User: The target is Exported protein from Bordetella: MLRPIATALFAMAALPAQSDPISIKPGQAAVLVSYYELRGCQALAAPRLRLTQTATLGKATVVGSKHTISASGHCGHINAPVAQVIYRADKTGRERISWETRFQTRGRAPETGSADIIVLP

The starting antibody Fv, numbered sequentially along each chain, is: VH: QVQLVQSGAEVKKPGSSVKVSCKASGYTFTDHSMHWVRQAPGQGLEWIGVISPYSGKTAYNQKFKGRATITADKSTSTAYMELSSLRSEDTAVYYCARLRQDHTQVDNLLDVWGQGTLVTVSS VL: QIQLTQSPSSLSASVGDRVTITCSASSSEPPIYWYQQKPGKAPKAWIYKSFNLASGVPSRFSGSGSGTDYTLTISSLQPEDFATYYCQQGDYSSWTFGGGTKVEIK

The two are predicted to dock like this:
Amino acid sequence: MLRPIATALFAMAALPAQSDPISIKPGQAAVLVSYYELRGCQALAAPRLRLTQTATLGKATVVGSKHTISASGHCGHINAPVAQVIYRADKTGRERISWETRFQTRGRAPETGSADIIVLP
Amino acid sequence: QVQLVQSGAEVKKPGSSVKVSCKASGYTFTDHSMHWVRQAPGQGLEWIGVISPYSGKTAYNQKFKGRATITADKSTSTAYMELSSLRSEDTAVYYCARLRQDHTQVDNLLDVWGQGTLVTVSS
Amino acid sequence: QIQLTQSPSSLSASVGDRVTITCSASSSEPPIYWYQQKPGKAPKAWIYKSFNLASGVPSRFSGSGSGTDYTLTISSLQPEDFATYYCQQGDYSSWTFGGGTKVEIK
Repeated sequence: MLRPIATALFAMAALPAQSDPISIKPGQAAVLVSYYELRGCQALAAPRLRLTQTATLGKATVVGSKHTISASGHCGHINAPVAQVIYRADKTGRERISWETRFQTRGRAPETGSADIIVLP
Repeated sequence: QVQLVQSGAEVKKPGSSVKVSCKASGYTFTDHSMHWVRQAPGQGLEWIGVISPYSGKTAYNQKFKGRATITADKSTSTAYMELSSLRSEDTAVYYCARLRQDHTQVDNLLDVWGQGTLVTVSS
Repeated sequence: QIQLTQSPSSLSASVGDRVTITCSASSSEPPIYWYQQKPGKAPKAWIYKSFNLASGVPSRFSGSGSGTDYTLTISSLQPEDFATYYCQQGDYSSWTFGGGTKVEIK
């Protein structure tokens, strides 16, 4: 009588979504992310961005602006305030820039984001 | 699975109108804006306009304002572009293209394109 | 009013060459987008938000740039890279494509 071999099933951990890598050269700048927020189809103030890991090979800044957004088909196009993280490269190498986004919508949890930067010679 | 299928080629006389259709499948039609872009033979891409299928809001390249009309039919998941007062320089391939949606981030990628519709305007 | 100027309008290069295509905007911001179009076919999404490769795009492609000046680079040109490349920028009323850069393989 053969004993059944117990097979241990390991839970497959979902791999986290990777930020797309960004290749840039010294003296160049990139908009890493641009956030906006709507309530229904009404523009809210831009989400508040805060850097949690800033640049060492360049400079990262948070800026605000207004954009006409070609939003989802639900709302069409809307003028909305936008908060952006802008990176300016200076020295070659690799680094990660990270931020936290706090939304205006009550009860919406903050989100974190990051970008991997490759500054090429 | 996401597809945009356009109506067939058309031959038109100067002064007439053409209406090109773009049937969407594989996604919720009202969740994405639909753009129209044309390309004359041997030439580059030229933006015509956009519609939000949910709201019916449109915007047009000023060059085409007064001649182009973009509409959408939610019940058939179909967008339309009509161009009136046709001239020989309106001979082009006409594309519909879907705006990739992002609920919290700006993203202006046209991620899915129809196969194109050749409109030939000749006397 | 945003205008996008691509250069060169065409180029010929050999397999294995490094190819750089430029797109210059008349004003800075927002990010730009790139499309590849082969003859007789619809354009395909290629690079989004200036730097990110669309799904299925080979890693020999990259986007770079800042302010008003952006580039698409092919590190080692392959025969399947024969195409015309278009940059794009816009908001709801100012959607603009560059004039295109035709890449020919020798």

Expert: All structures and outcomes here are computed predictions, not measurements.

User: What happens with light proline 31 to glutamine, tyrosine 92 to phenylalanine and serine 93 to glutamate? Only Tyr92 has steady contacts, with target Thr68 and His77.

Expert: Predicted binding is essentially unchanged, so the start remains the working design. Light Phe92 keeps both contacts, suggesting that the ring supplies them. Light Gln31 reaches target Val31 and light Glu93 meets target His77, without net benefit.

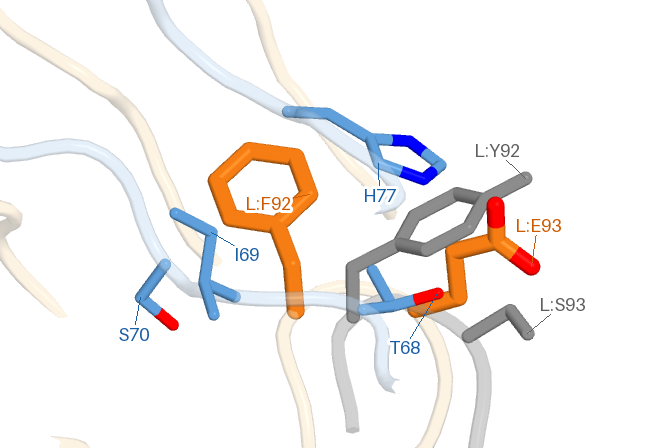
Light tyrosine 92 to phenylalanine and serine 93 to glutamate (old gray, new orange), with target Thr68 and His77 (blue). The close-ups each come from a single predicted structure, whose polar contacts are dashed; the discussion ignores those that don't recur across predictions.

User: What about heavy serine 33 to arginine, serine 52 to threonine and aspartate 102 to glutamate? Ser33 has no steady contact, Ser52 hydrogen-bonds to the target's Gly73 backbone, and Asp102's backbone bonds to target Tyr36.

Expert: Predicted binding is greatly reduced, with no reliable placement of the antibody. The bulky arginine may crowd the interface, but no substitution is isolated.

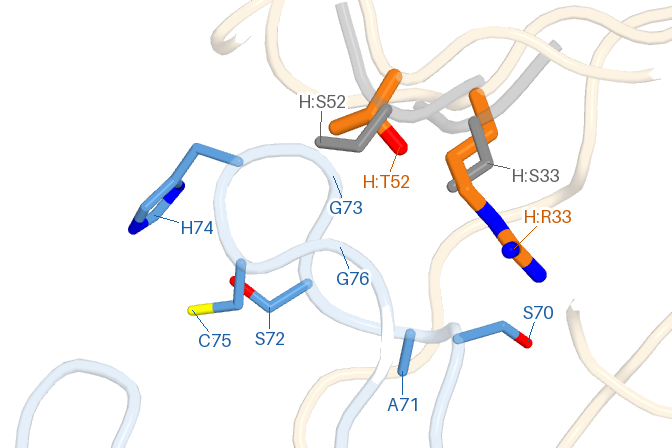
Heavy serine 33 to arginine and serine 52 to threonine, with target Ser70 through Gly76.

User: Heavy Leu99 rests against target Ser70. How does leucine 99 to asparagine fare?

Expert: It reduces predicted binding and leaves the pose uncertain. A polar amide may be costly to bury here.

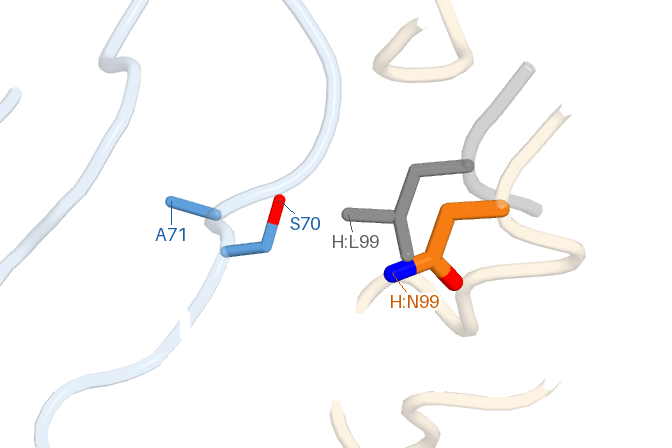
Heavy leucine 99 to asparagine, with target Ser70 and Ala71.

User: And heavy aspartate 31 to asparagine, with light phenylalanine 51 to serine and tyrosine 92 to isoleucine? Asp31 shares a backbone hydrogen bond with target Gly73, Phe51 touches target Ile22 and Ala30, and Tyr92 touches target Thr68 and His77.

Expert: Predicted binding is sharply reduced, and no dependable pose emerges. Removing two aromatic rings plausibly costs packing, though the effects cannot be separated.

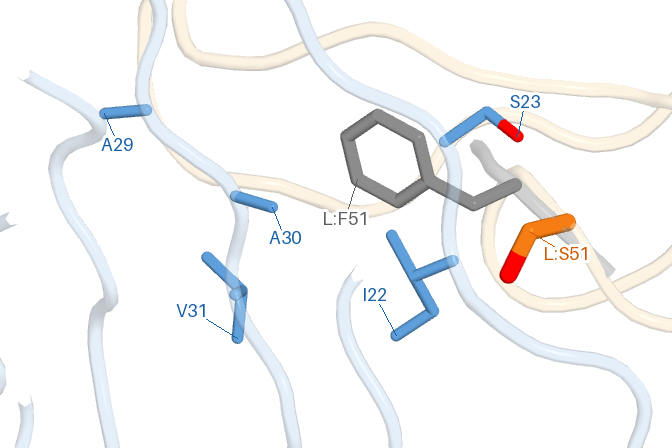
Light phenylalanine 51 to serine, with target Ile22 and Ala30.

User: What of heavy glutamine 101 to asparagine, aspartate 102 to isoleucine and threonine 104 to valine? Gln101 touches target Ser72, the other two bond through their backbones to target Tyr36, and Thr104 also meets target Phe103.

Expert: This variant has greatly reduced predicted binding, and its contacts are too uncertain to read. Together, the substitutions may distort the CDR-H3 loop and misalign its backbone bonds.

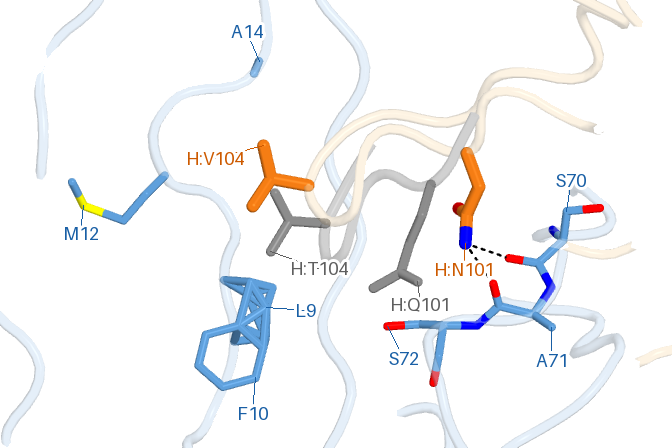
Heavy threonine 104 to valine and glutamine 101 to asparagine, with target residues including Phe10, Met12 and Ser72.

User: Does heavy leucine 99 to alanine with light tyrosine 92 to glycine change anything? The leucine contacts target Ser70, the tyrosine target Thr68 and His77.

Expert: Predicted binding is much reduced, without a trustworthy pose. Glycine removes the ring and adds flexibility, a possible cause, although alanine may contribute.

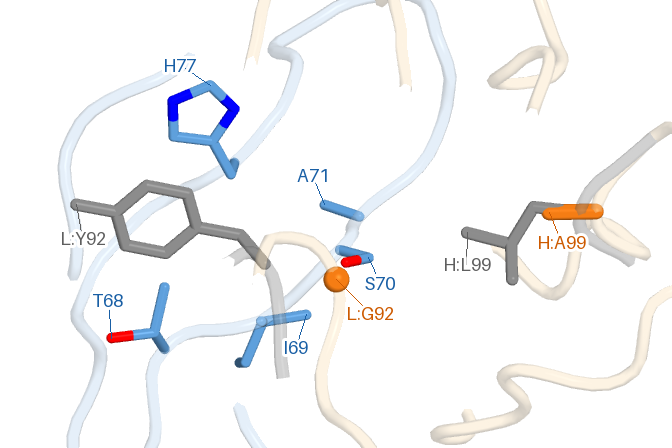
Light tyrosine 92 to glycine and heavy leucine 99 to alanine, overlaid on the earlier pose, with target Thr68, Ser70 and His77.

User: How about light proline 31 to glutamine alone? The proline has no steady target contact.

Expert: Predicted binding is improved, and this becomes the working design. Light Gln31 grazes target Val31 and Ser34, so longer reach or a freer backbone may help. The accompanying substitutions in the first variant apparently offset this gain.

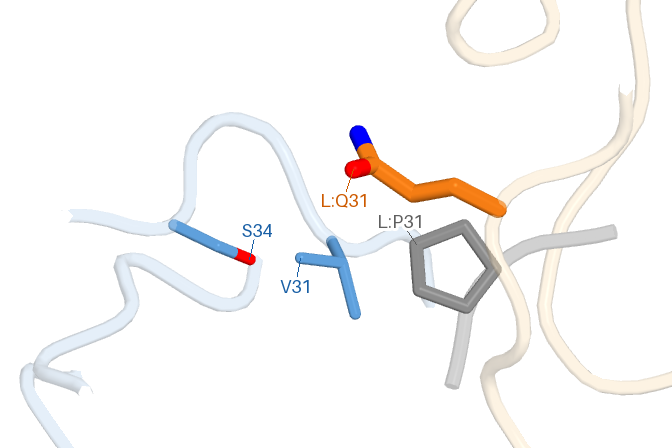
Light proline 31 to glutamine, with target Val31 and Ser34.

User: Heavy Ser55 just brushes target His74. What does serine 55 to asparagine do?

Expert: It leaves predicted binding about unchanged and is not kept. Heavy Asn55 skims target Cys41 and Cys75, seemingly trading one marginal interaction for another.

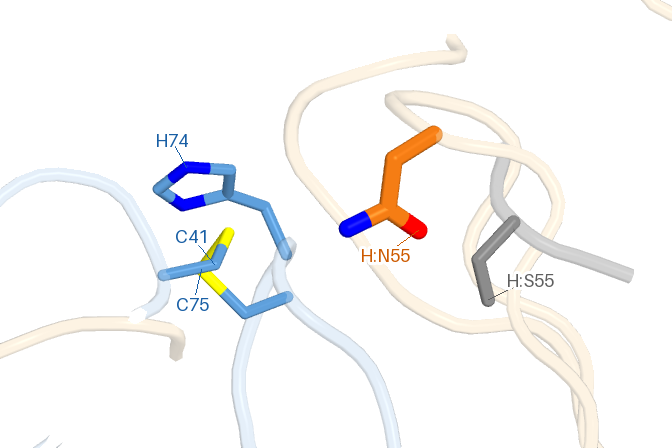
Heavy serine 55 to asparagine, with target Cys41, His74 and Cys75.

User: And heavy histidine 103 to phenylalanine? The histidine lightly contacts target Tyr36 and Ser72.

Expert: Predicted binding is greatly reduced, and the antibody's position becomes uncertain. Those faint contacts do not explain so large a loss.

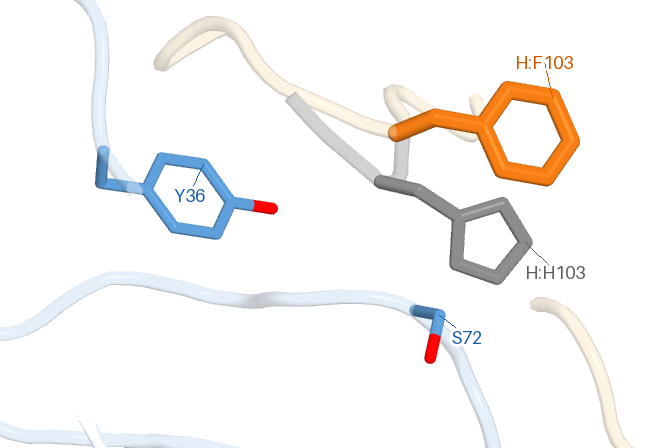
Heavy histidine 103 to phenylalanine, with target Tyr36 and Ser72.

User: What if heavy histidine 103 to phenylalanine comes with heavy glutamine 101 to valine? Gln101 touches target Ser72 and hydrogen-bonds to the target's Ala71 backbone.

Expert: Predicted binding is greatly improved, making this the working design. Heavy Val101 lies against target Gly73, and heavy Phe103 against target Ser72 and Gly73. A backbone bond forms between heavy Asp102 and target Ala71, while that between heavy Asp31 and target Gly73 disappears. Since phenylalanine alone is unfavorable, the compact valine probably lets the ring settle against this target loop.

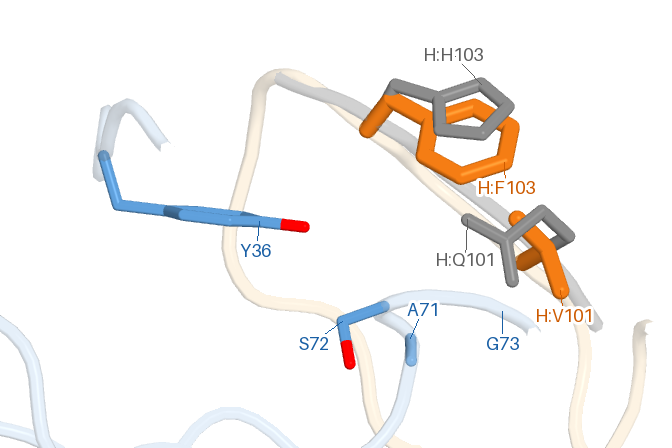
Heavy glutamine 101 to valine and histidine 103 to phenylalanine, with target Tyr36 and Ala71 through Gly73.

User: What follows from heavy valine 101 to glutamine, with light alanine 54 to glutamate and serine 94 to leucine? Val101 touches target Gly73; neither light residue has steady contacts.

Expert: Predicted binding is sharply reduced, so valine stays. Heavy Gln101 hydrogen-bonds to the target backbone from Ala71 to Gly73, but heavy Asp102 loses its bond to target Ala71, and heavy Phe103 leaves target Gly73. Glutamine again seems incompatible with the nearby phenylalanine, though the light substitutions could contribute.

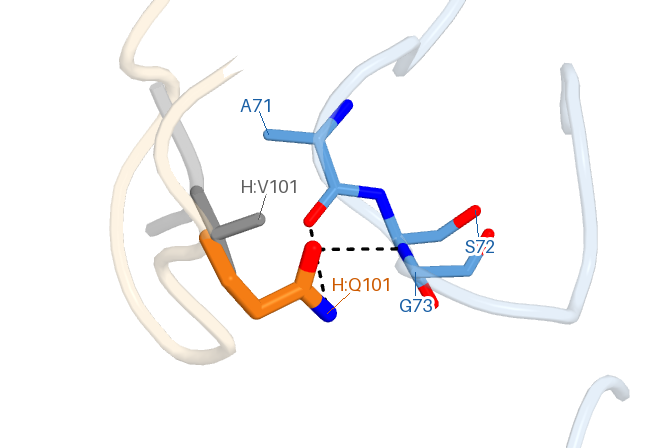
Heavy valine 101 to glutamine, with target Ala71, Ser72 and Gly73.

User: Heavy Tyr54 sits against target His74. What about tyrosine 54 to phenylalanine?

Expert: With predicted binding roughly unchanged, tyrosine stays. Phenylalanine keeps the same contact, suggesting that the hydroxyl adds little.

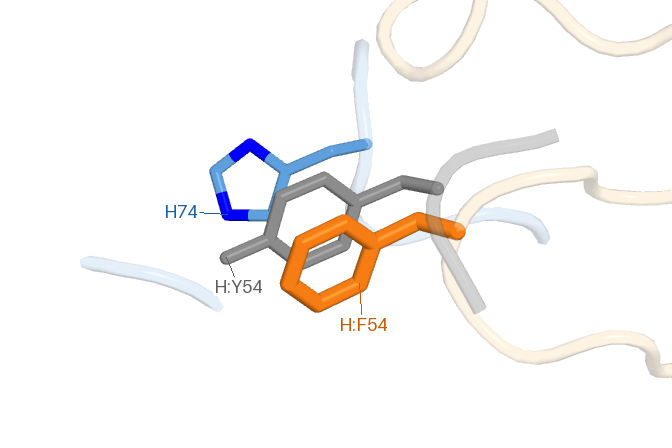
Heavy tyrosine 54 to phenylalanine, with target His74.

User: How do heavy leucine 99 to alanine, heavy aspartate 102 to histidine and light proline 30 to isoleucine fare? Leu99 touches target Ser70 and Ala71, Asp102's backbone bonds to target Tyr36 and Ala71, and Pro30 grazes target Val31.

Expert: Predicted binding is improved, and all three enter the working design. Heavy Ala99 still meets target Ser70, heavy His102 keeps the backbone bonds, and light Ile30 still grazes target Val31. Heavy Ser33 and Val50 now engage target His77, and heavy His35 bonds to target Ser70, while heavy Phe103 and Thr104 lose some contacts. Alanine may let the target loop sit closer, but its effect is not isolated. Its earlier loss could reflect light Gly92 or the different CDR-H3.

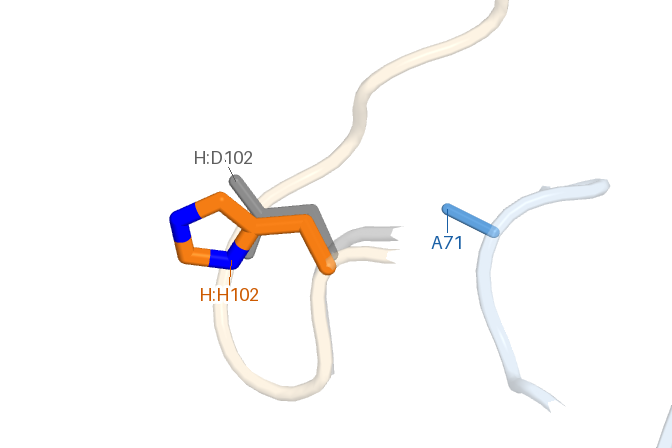
Heavy aspartate 102 to histidine, with target Ala71.

User: And heavy aspartate 31 to threonine? The aspartate now only brushes target Gly73 and His74.

Expert: Predicted binding is greatly reduced, so aspartate stays. The pose shifts, leaving heavy Thr31 faintly touching target Arg88. Heavy Ala99, Val101 and His102 lose their interactions with target Ser70, Gly73 and Ala71, respectively. Aspartate may help orient the antibody, though its slight contacts do not show how.

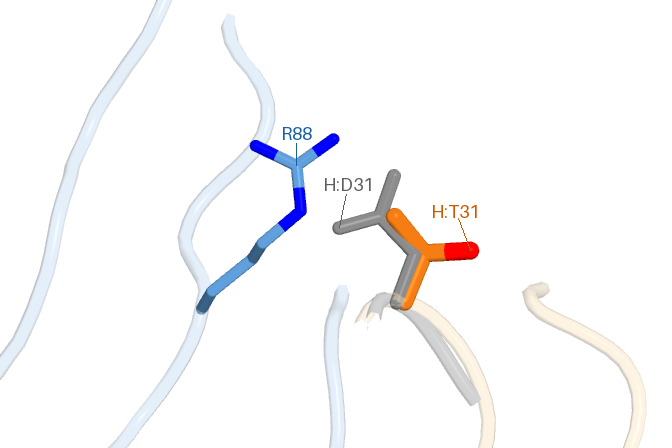
Heavy aspartate 31 to threonine, with the old binder overlaid on the new pose and target Arg88 shown.

User: Which design is best overall?

Expert: The working design, with greatly improved predicted binding over the start, carries heavy Ala99, Val101, His102 and Phe103, plus light Ile30 and Gln31: VH: QVQLVQSGAEVKKPGSSVKVSCKASGYTFTDHSMHWVRQAPGQGLEWIGVISPYSGKTAYNQKFKGRATITADKSTSTAYMELSSLRSEDTAVYYCARARVHFTQVDNLLDVWGQGTLVTVSS VL: QIQLTQSPSSLSASVGDRVTITCSASSSEIQIYWYQQKPGKAPKAWIYKSFNLASGVPSRFSGSGSGTDYTLTISSLQPEDFATYYCQQGDYSSWTFGGGTKVEIK

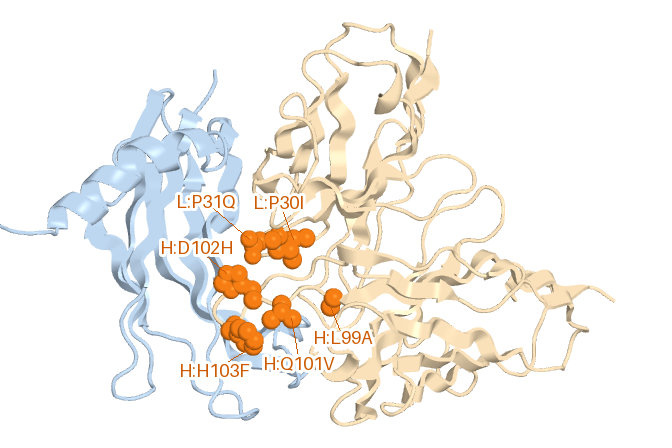
The final complex, target pale blue and binder pale orange, with substituted side chains as orange spheres.

User: What does this target want from a binder?

Expert: The predictions favor a CDR-H3 whose backbone, at heavy positions 102, 104 and 106, hydrogen-bonds to target Ser34, Tyr36 and Ala71. Against the target's Ser70 to Gly73 stretch, they favor a nonpolar residue at heavy 99 and compact Val101 paired with aromatic Phe103. Either tested ring suits heavy 54 beside target His74. Glutamine is preferred at light 31, near target Val31 and Ser34, and rings at light 51 and 92 seem worth keeping, although that evidence comes from combined substitutions.

They disfavor asparagine at heavy 99, threonine at heavy 31, and heavy Phe103 alongside Gln101. Neighboring substitutions are best judged together, since the same ring can accompany reduced or improved predicted binding depending on its partner.